The target is a PIN domain-containing protein from Bacteria candidate phyla.

Target sequence: MRIIIDTSVLIRYFTRDDKVKAEKAKLLLETGKELVIPDAVFPEIEYVLIKTSKASRPEIVKAFKFLTSLHNVSLTKQAREAISIFEKSKLDMADCIIAAYSRKDSLASFDRELLAIKDINPFWQ

Starting antibody Fv, numbered sequentially along each chain: VH: EVQLVQSGAEVKKPGESLKISCKGSGYTFTDYYIGWVRQMPGKGLEWMGIIDPDDSSARYSPSFQGQVTISADKSITTAYLQWSSLKASDTAMYYCARDGTLSTNLYWGQGTLVTVSS VL: DIVMTQTPLSSPVTLGQPASISCRSSQSLLLLKSDTGLSWLQQRPGQPPRLLIYDVSKRASGVPDRFSGSGAGTDFTLKISRVEAEDVGVYYCMQGLLPPYTFGGGTKVEIK

Co-folded model of the target and the binder:
């Protein structure tokens, strides 16, 4: 049986601003099987950690890499690629996910920074 | 009681193939990952990789990617570590361990000594 | 890769006296406010490794209270308050935070 992990669980784990909830989150990550983190959680984690914990980009990258390393956690291929793009760029995580989804496809966008990412194939010429 | 029982010691020559086993019992085999750890003679421990026995998906340390194959047969609650062509540098003790999370390798197999010499 | 450095390499100890083992990581094991992934293993002669301490300071089931772990960030310590004959063996720290998971080089505890 799969368990879907939302942003609030991971925020409690990383920030430990509520000790009881942080310990519940830790236990779930340690002992749960077939945990799933949806793509949308990553931009939300980025936003919350910046705003509430003043996390630096290297700290957020470290947190994302930790999540990708958990053997009991599934992420989409696109989420994994997006995290790699996030580490190597200055783009926010939402744009990294968009870029990851548009690899061998076309990207319809008006955002010059997004279109400038390596291997992006713009839909509009 | 949770137990991981590994296959017996092996003496091999360079270039030979080998498959060693780790049989789990006392728990639901497909609920936990199995990891493999190498210990070269007189040396420390090295993490090799891990497998989900439910779907046979394996992940490898970069140092071991392409060097070994980790597999499992859930019908007989057994995980495997195998080489297609052994090298003398593969001489080591090999441990399997049940891993629920990265920080809780609570149950280890007894080890399998692999000796590769000319 | 995160390099784990242990000192001393050998710790000969008089029976009943304390032992202290240090472990340093090449990068912080802090994950924002969460300090996770640092474990201590014991390997008695001729035996597989055994988990002693996880999450820096938490004793695994069945581990005597003479074993204690402490530390944060990059510097960690395992202490044995009074060494007993059964404590002879090699002790390893391990980081399980980021792959590849890595071990310290080991510290041999022996009775002198």
């Amino acid at each position: 049986m799969r368990i879907i992990i939302d942003t609030s669980v991971l925020i409690r784990y990383f920030t430990r601003d509520d000790k009881v909830k942080a310990e519940k989150a830790k236990l779930l990550l340690e002992t749960g099987k077939e945990l799933v983190i949806p793509d949308a959680v990553f931009p939300e984690i980025e936003y919350v950690l910046i705003k509430t914990s003043k996390a630096s980009r290297p700290e957020i990258v470290k947190a994302f890499k930790f999540l990708t390393s958990l053997h009991n956690v599934s992420l989409t291929k696109q989420a994994r690629e997006a995290i790699s793009i996030f580490e190597k760029s200055k783009l926010d995580m939402a744009d990294c996910i968009i870029a990851a989804y548009s690899r061998k496809d076309s990207l319809a966008s008006f955002d010059r920074e997004l279109l400038a990412i390596k291997d992006i194939n713009p839909f509009w010429q | 009681e949770v137990q991981l029982v590994q296959s017996g010691a092996e003496v091999k020559k360079p270039g030979e193939s080998l498959k060693i086993s780790c049989k789990g019992s006392g728990y639901t085999f497909t609920d936990y990952y199995i990891g493999w750890v190498r210990q070269m003679p007189g040396k420390g421990l090295e993490w090799m990789g891990i497998i989900d026995p439910d779907d046979s998906s394996a992940r490898y340390s970069p140092s071991f990617q392409g060097q070994v194959t980790i597999s499992a047969d859930k019908s007989i609650t057994t995980a495997y570590l195998q080489w297609s062509s052994l090298k003398a540098s593969d001489t080591a003790m090999y441990y399997c361990a049940r891993d629920g999370t990265l920080s809780t390798n609570l149950y280890w197999g007894q080890g399998t000594l692999v000796t590769v010499s000319s | 890769d995160i390099v784990m450095t242990q000192t001393p390499l050998s710790s000969p100890v008089t029976l009943g006296q304390p032992a202290s083992i240090s472990c340093r990581s090449s990068q912080s094991l802090l994950l924002l406010k969460s300090d996770t992934g640092l474990s201590w293993l014991q390997q008695r002669p001729g035996q597989p490794p055994r988990l002693l301490i996880y999450d820096v300071s938490k004793r695994a089931s069945g581990v005597p209270d003479r074993f204690s772990g402490s530390g944060a960030g990059t510097d960690f310590t395992l202490k044995i308050s009074r060494v007993e004959a059964e404590d002879v063996g090699v002790y390893y720290c391990m980081q399980g935070l980021l792959p590849p998971y890595t071990f310290g080089g080991g510290t041999k505890v022996e009775i002198k």

All structures and changes in binding described here are computed predictions, not measurements.

## Trial 1: H:D31N and L:K58S

With H:D31N and L:K58S, the modelled interface deteriorates, so the starting design remains the current lead. (H: and L: mark the heavy and light chains; target residues have no prefix.) H:D31 in CDR-H1 grazes K33, while L:K58 in CDR-L2 grazes E23 and K26. Removing their charges may weaken attraction to K33 and E23, but the variant has no reliable pose and the two effects cannot be separated.

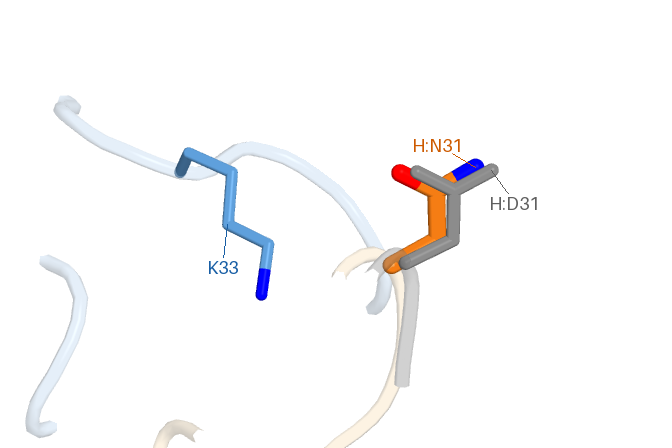
H:D31N near K33, with the old binder laid onto the new pose, the old side chain in gray, the new one in orange and the target in blue. The close-ups each come from a single predicted structure, whose polar contacts are dashed; a bond that most other predictions lack is treated as absent in the text.

## Trial 2: L:L98G

The modelled interface deteriorates when L:L98G is made in CDR-L3. The leucine rests against K65 on a target helix, and the glycine variant cannot be placed with confidence. Lysine's long hydrocarbon stem offers a surface for nonpolar packing, which glycine presumably leaves unused.

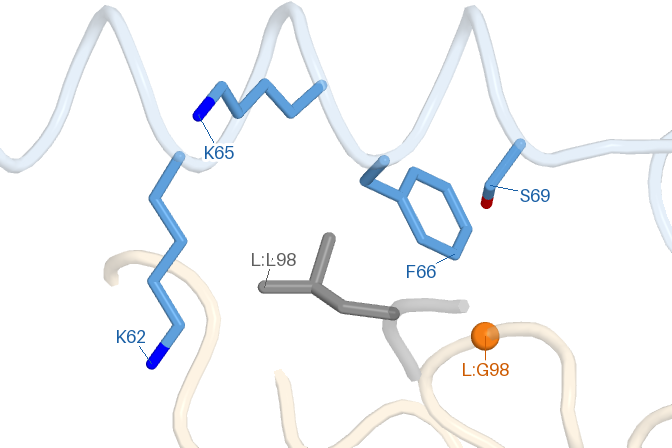
L:L98G with target residues K62, K65, F66 and S69.

## Trial 3: L:L29W and L:L31F

Enlarging two CDR-L1 residues through L:L29W and L:L31F makes the modelled interface deteriorate sharply. L:L29 only brushes K62, whereas L:L31 nestles among F14, K62, A63 and F66. The aromatic rings may crowd this patch or distort the loop, but no dependable pose emerges, and either substitution could be responsible.

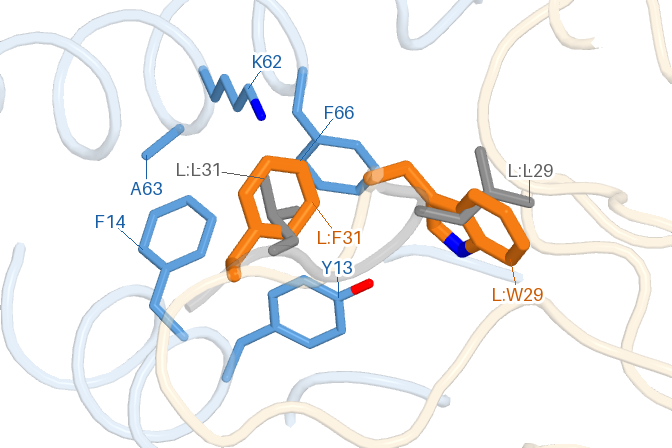
L:L29W and L:L31F with Y13, F14, K62, A63 and F66.

## Trial 4: L:V56L

L:V56L in CDR-L2 leaves the modelled interface essentially unchanged and is not kept. Neither valine nor leucine makes a lasting contact with the target, so the extra carbon probably has nothing to engage.

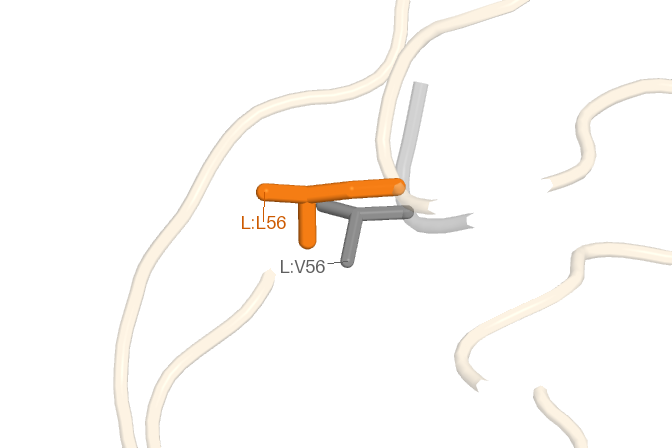
L:V56L, with no target residue close enough to be drawn.

## Trial 5: L:L31A

Under L:L31A, the modelled interface deteriorates severely. Alanine is probably too short to cover the largely hydrophobic patch that leucine occupies around F14, A63 and F66, although the variant's pose is too uncertain to confirm this. Unlike trial 3, this trial isolates L:L31 and shows that the position matters in its own right.

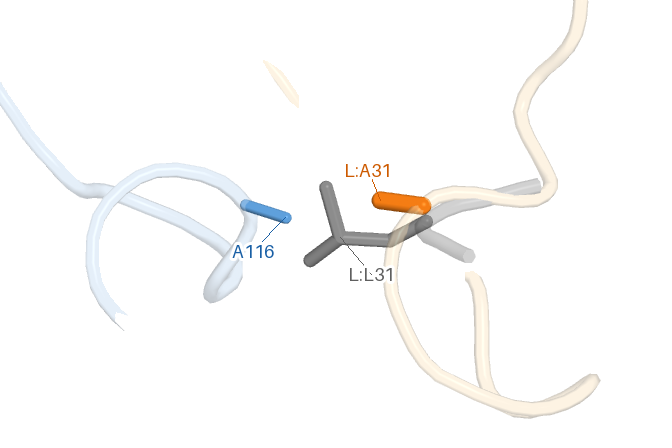
L:L31A with target residue A116, the old binder laid onto the new pose.

## Trial 6: L:L32V and L:S34T

Together, L:L32V and L:S34T in CDR-L1 improve the modelled interface, and this variant becomes the current lead. Valine preserves the leucine's packing against F14 and L49. Where serine only skims Y13, F14 and R16, threonine hydrogen-bonds to the backbone of Y13 and F14 and leans on R16. Its methyl group may both add packing and steady the hydroxyl. The contacts point toward threonine, but the paired trial cannot assign the credit.

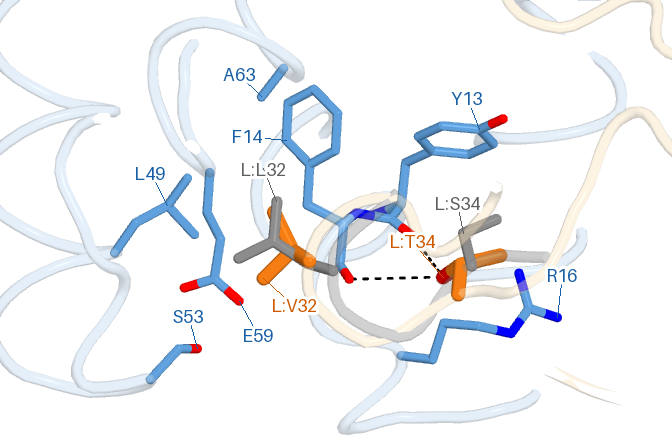
L:L32V and L:S34T among target residues including Y13, F14, R16 and L49.

## Trial 7: L:P99G

The modelled interface holds about level with L:P99G in CDR-L3, and the current lead keeps its proline. The ring lies against S69, which glycine hardly reaches. Neither this small contact nor proline's rigidity appears to contribute much.

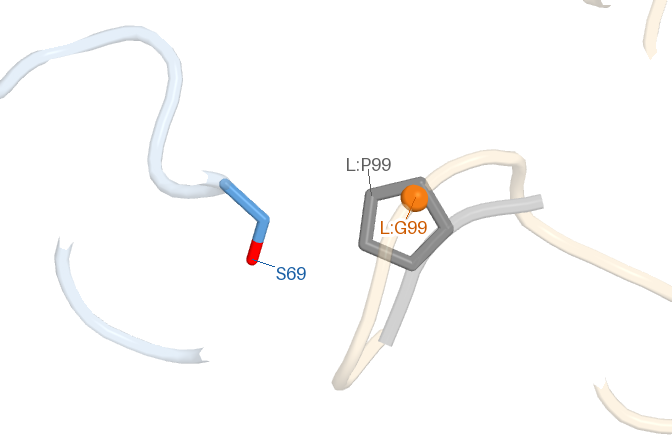
L:P99G beside S69.

## Trial 8: L:G37F

L:G37F in CDR-L1 improves the modelled interface greatly and enters the current lead. Glycine has no stable target contact, whereas phenylalanine reaches F66, plausibly filling a gap beside that aromatic ring and burying hydrophobic surface.

Contacts also shift farther away. H:T101 settles against E30, H:L102 meets K26, and L:Q27 hydrogen-bonds to K62. Meanwhile, H:T30 loses its backbone hydrogen bond to K33, and H:Y33 and H:I50 draw away from N72 and H71, respectively. Some of the gain may therefore come from a reseating of the binder.

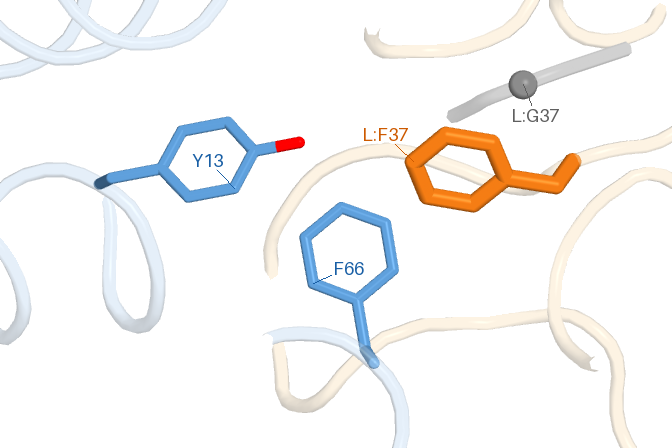
L:G37F with Y13 and F66.

## Trial 9: H:Y33S and L:Y101S

Trimming two tyrosines with H:Y33S and L:Y101S makes little difference to the modelled interface, and neither substitution is retained. H:Y33 in CDR-H1 lies against H71 and hydrogen-bonds to its backbone, while serine makes only glancing contact. In CDR-L3, L:Y101S removes a marginal contact with S69. Both rings seem dispensable here, even though H:Y33 looks well engaged.

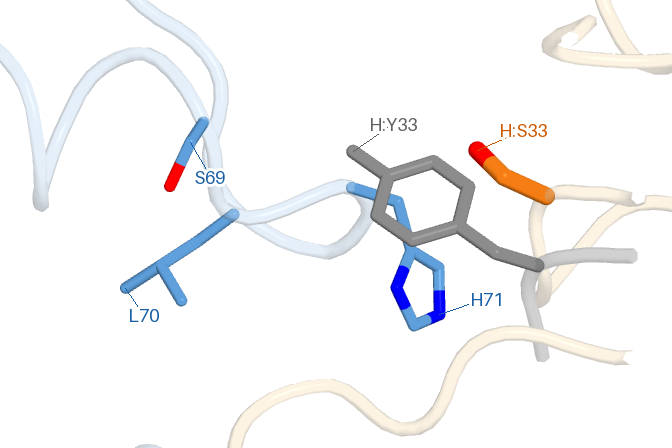
H:Y33S with S69, L70 and H71.

## Trial 10: H:L102F

After H:L102F in CDR-H3, the modelled interface is much the same, so leucine stays. It already covers K26, L29, E30 and F66, and phenylalanine adds Y13. Elsewhere, H:T104 gains a hydrogen bond to E30 and L:D35 gains packing against K26, but L:D55 loses its salt bridge to K26. These changes may offset one another, leaving either hydrophobic residue suitable.

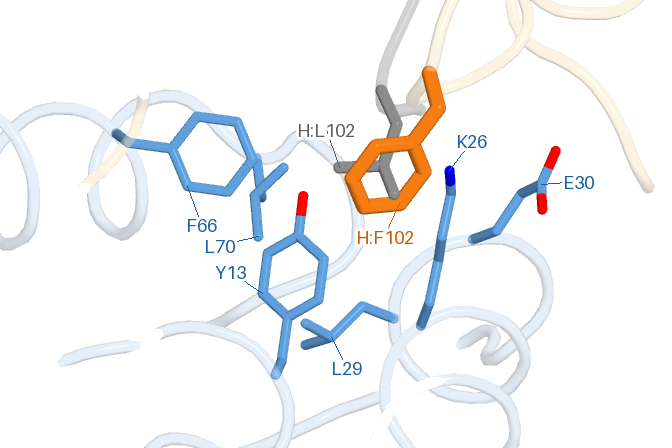
H:L102F with Y13, K26, L29, E30, F66 and L70.

## Trial 11: H:G100R

The modelled interface improves with H:G100R in CDR-H3, which is carried into the current lead. Glycine makes no persistent contact, but arginine lies against E30. Its length and positive charge plausibly suit this acidic helix position, although the modelled contact is packing and not a salt bridge.

Around it, the H:T30 backbone bonds to K33 again, H:R59 gains packing against H71, and H:T101 hydrogen-bonds to N72. H:Y33 gives up its bond to the H71 backbone, an interaction that trial 9 suggests is expendable.

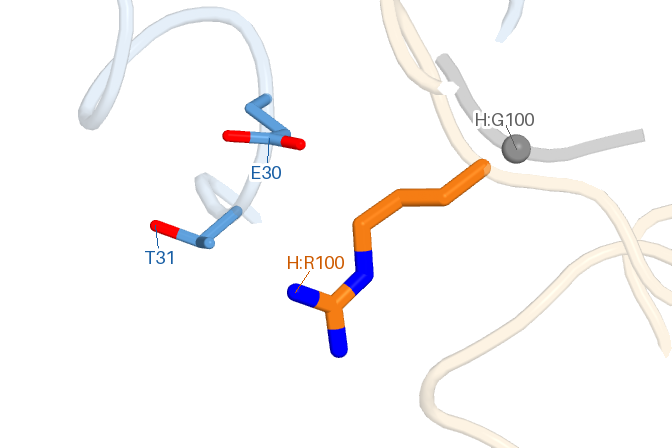
H:G100R beside E30 and T31.

## Trial 12: H:R59Y and L:D35I

Combining H:R59Y and L:D35I causes the modelled interface to deteriorate steeply, and both are dropped. H:R59 in CDR-H2 hydrogen-bonds to H71 and to the backbone of T68 and S69. Tyrosine still rests on H71, bonds to its backbone and removes a positive charge near R80, but it loses the bonds to T68 and S69.

In CDR-L1, L:D35 forms a hydrogen bond with Y13 and a salt bridge with K26. Isoleucine offers only packing, against Y13 and R16. Farther away, H:D31 and H:D54 lose their salt bridges to K33, while new ones join H:D52 to K33 and L:K33 to E59. Lost polar interactions probably outweigh the gains, though each substitution's share is unknown.

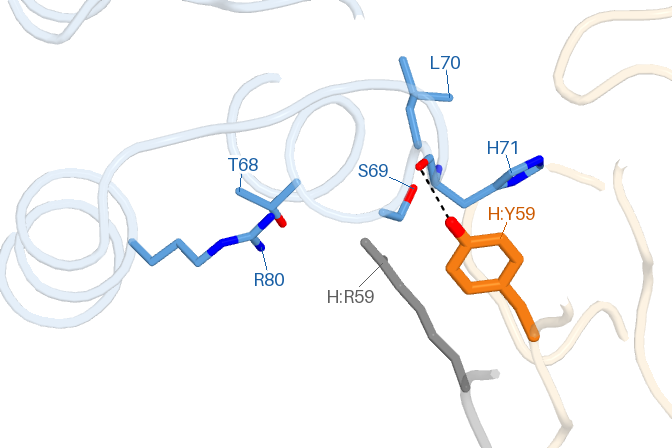
H:R59Y with T68, S69, L70, H71 and R80.

## Trial 13: H:R100N

With H:R100N, the modelled interface deteriorates, so the current lead retains arginine. The shorter, neutral asparagine loses E30 and only brushes H71. The links from H:T30 and H:D54 to K33 also disappear, as does the bond from H:R59 to the S69 backbone. Since arginine outperforms both glycine and asparagine, its reach, its charge or both seem to matter.

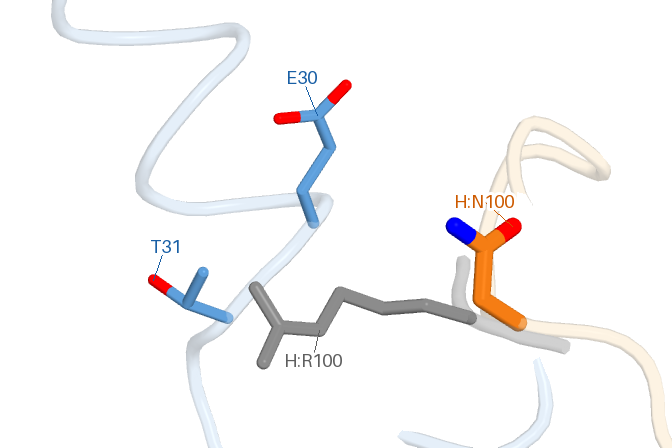
H:R100N with E30 and T31.

## Trial 14: L:T34I

L:T34I makes the modelled interface deteriorate heavily and is discarded. Isoleucine keeps threonine's branched shape and still touches Y13 and R16, but it has no hydroxyl. The hydrogen bonds to R16 and the Y13 backbone vanish, along with the packing and backbone-to-backbone bond at F14. Also lost are the salt bridges from L:D35 to K26 and H:D31 to K33, and the hydrogen bond from L:Q27 to K62. A small hydroxyl-bearing residue probably holds CDR-L1 against the target backbone in a way that a larger nonpolar one cannot.

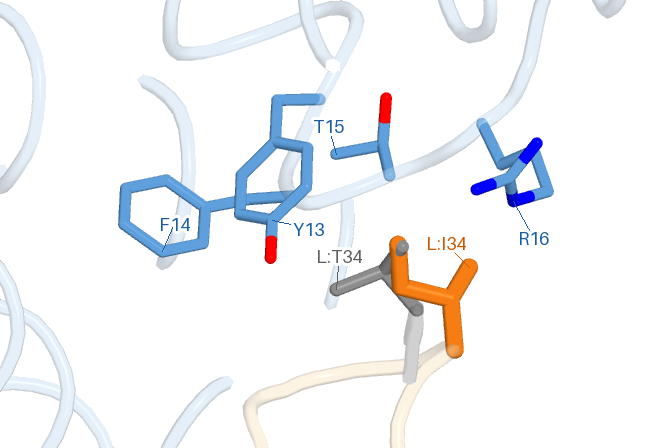
L:T34I with Y13, F14, T15 and R16.

## The resulting design and what the target favors

The best design overall comes from trial 11 and carries L:L32V, L:S34T, L:G37F and H:G100R. Its modelled interface is greatly improved over the start and is predicted with confidence.

Final sequence: VH: EVQLVQSGAEVKKPGESLKISCKGSGYTFTDYYIGWVRQMPGKGLEWMGIIDPDDSSARYSPSFQGQVTISADKSITTAYLQWSSLKASDTAMYYCARDRTLSTNLYWGQGTLVTVSS VL: DIVMTQTPLSSPVTLGQPASISCRSSQSLLLVKTDTFLSWLQQRPGQPPRLLIYDVSKRASGVPDRFSGSGAGTDFTLKISRVEAEDVGVYYCMQGLLPPYTFGGGTKVEIK

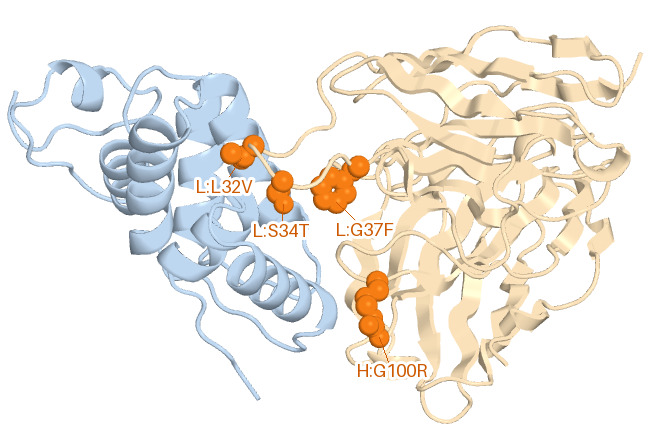
The whole final complex, with the target in pale blue, the binder in pale orange and the side chains that differ from the start as orange spheres.

The predictions favor hydrophobic cover of the helical surface around F14 and F66, supplied largely by CDR-L1. The clearest cases are leucine at L:31 and phenylalanine at L:37. They are supported by L:V32 against F14 and L49, L:L98 against K65 and F66, and either leucine or phenylalanine at H:102.

Around that patch, the predictions favor polar partners: threonine at L:34 for R16 and the Y13 backbone, and arginine at H:100 beside E30. L:D35, facing Y13 and K26, and H:R59, facing T68, S69 and H71, are also worth preserving, although they are tested only together. Acidic residues near K33 appear useful on less direct evidence.

Little is predicted to change with the substitutions tried at L:56 and L:99, or with the paired removal of the H:33 and L:101 rings. The changes to avoid are shrinking L:L31 or L:L98, placing bulky aromatics at both L:29 and L:31, swapping H:R100 for a short neutral residue, and trading the polar contacts around the patch for hydrophobic bulk.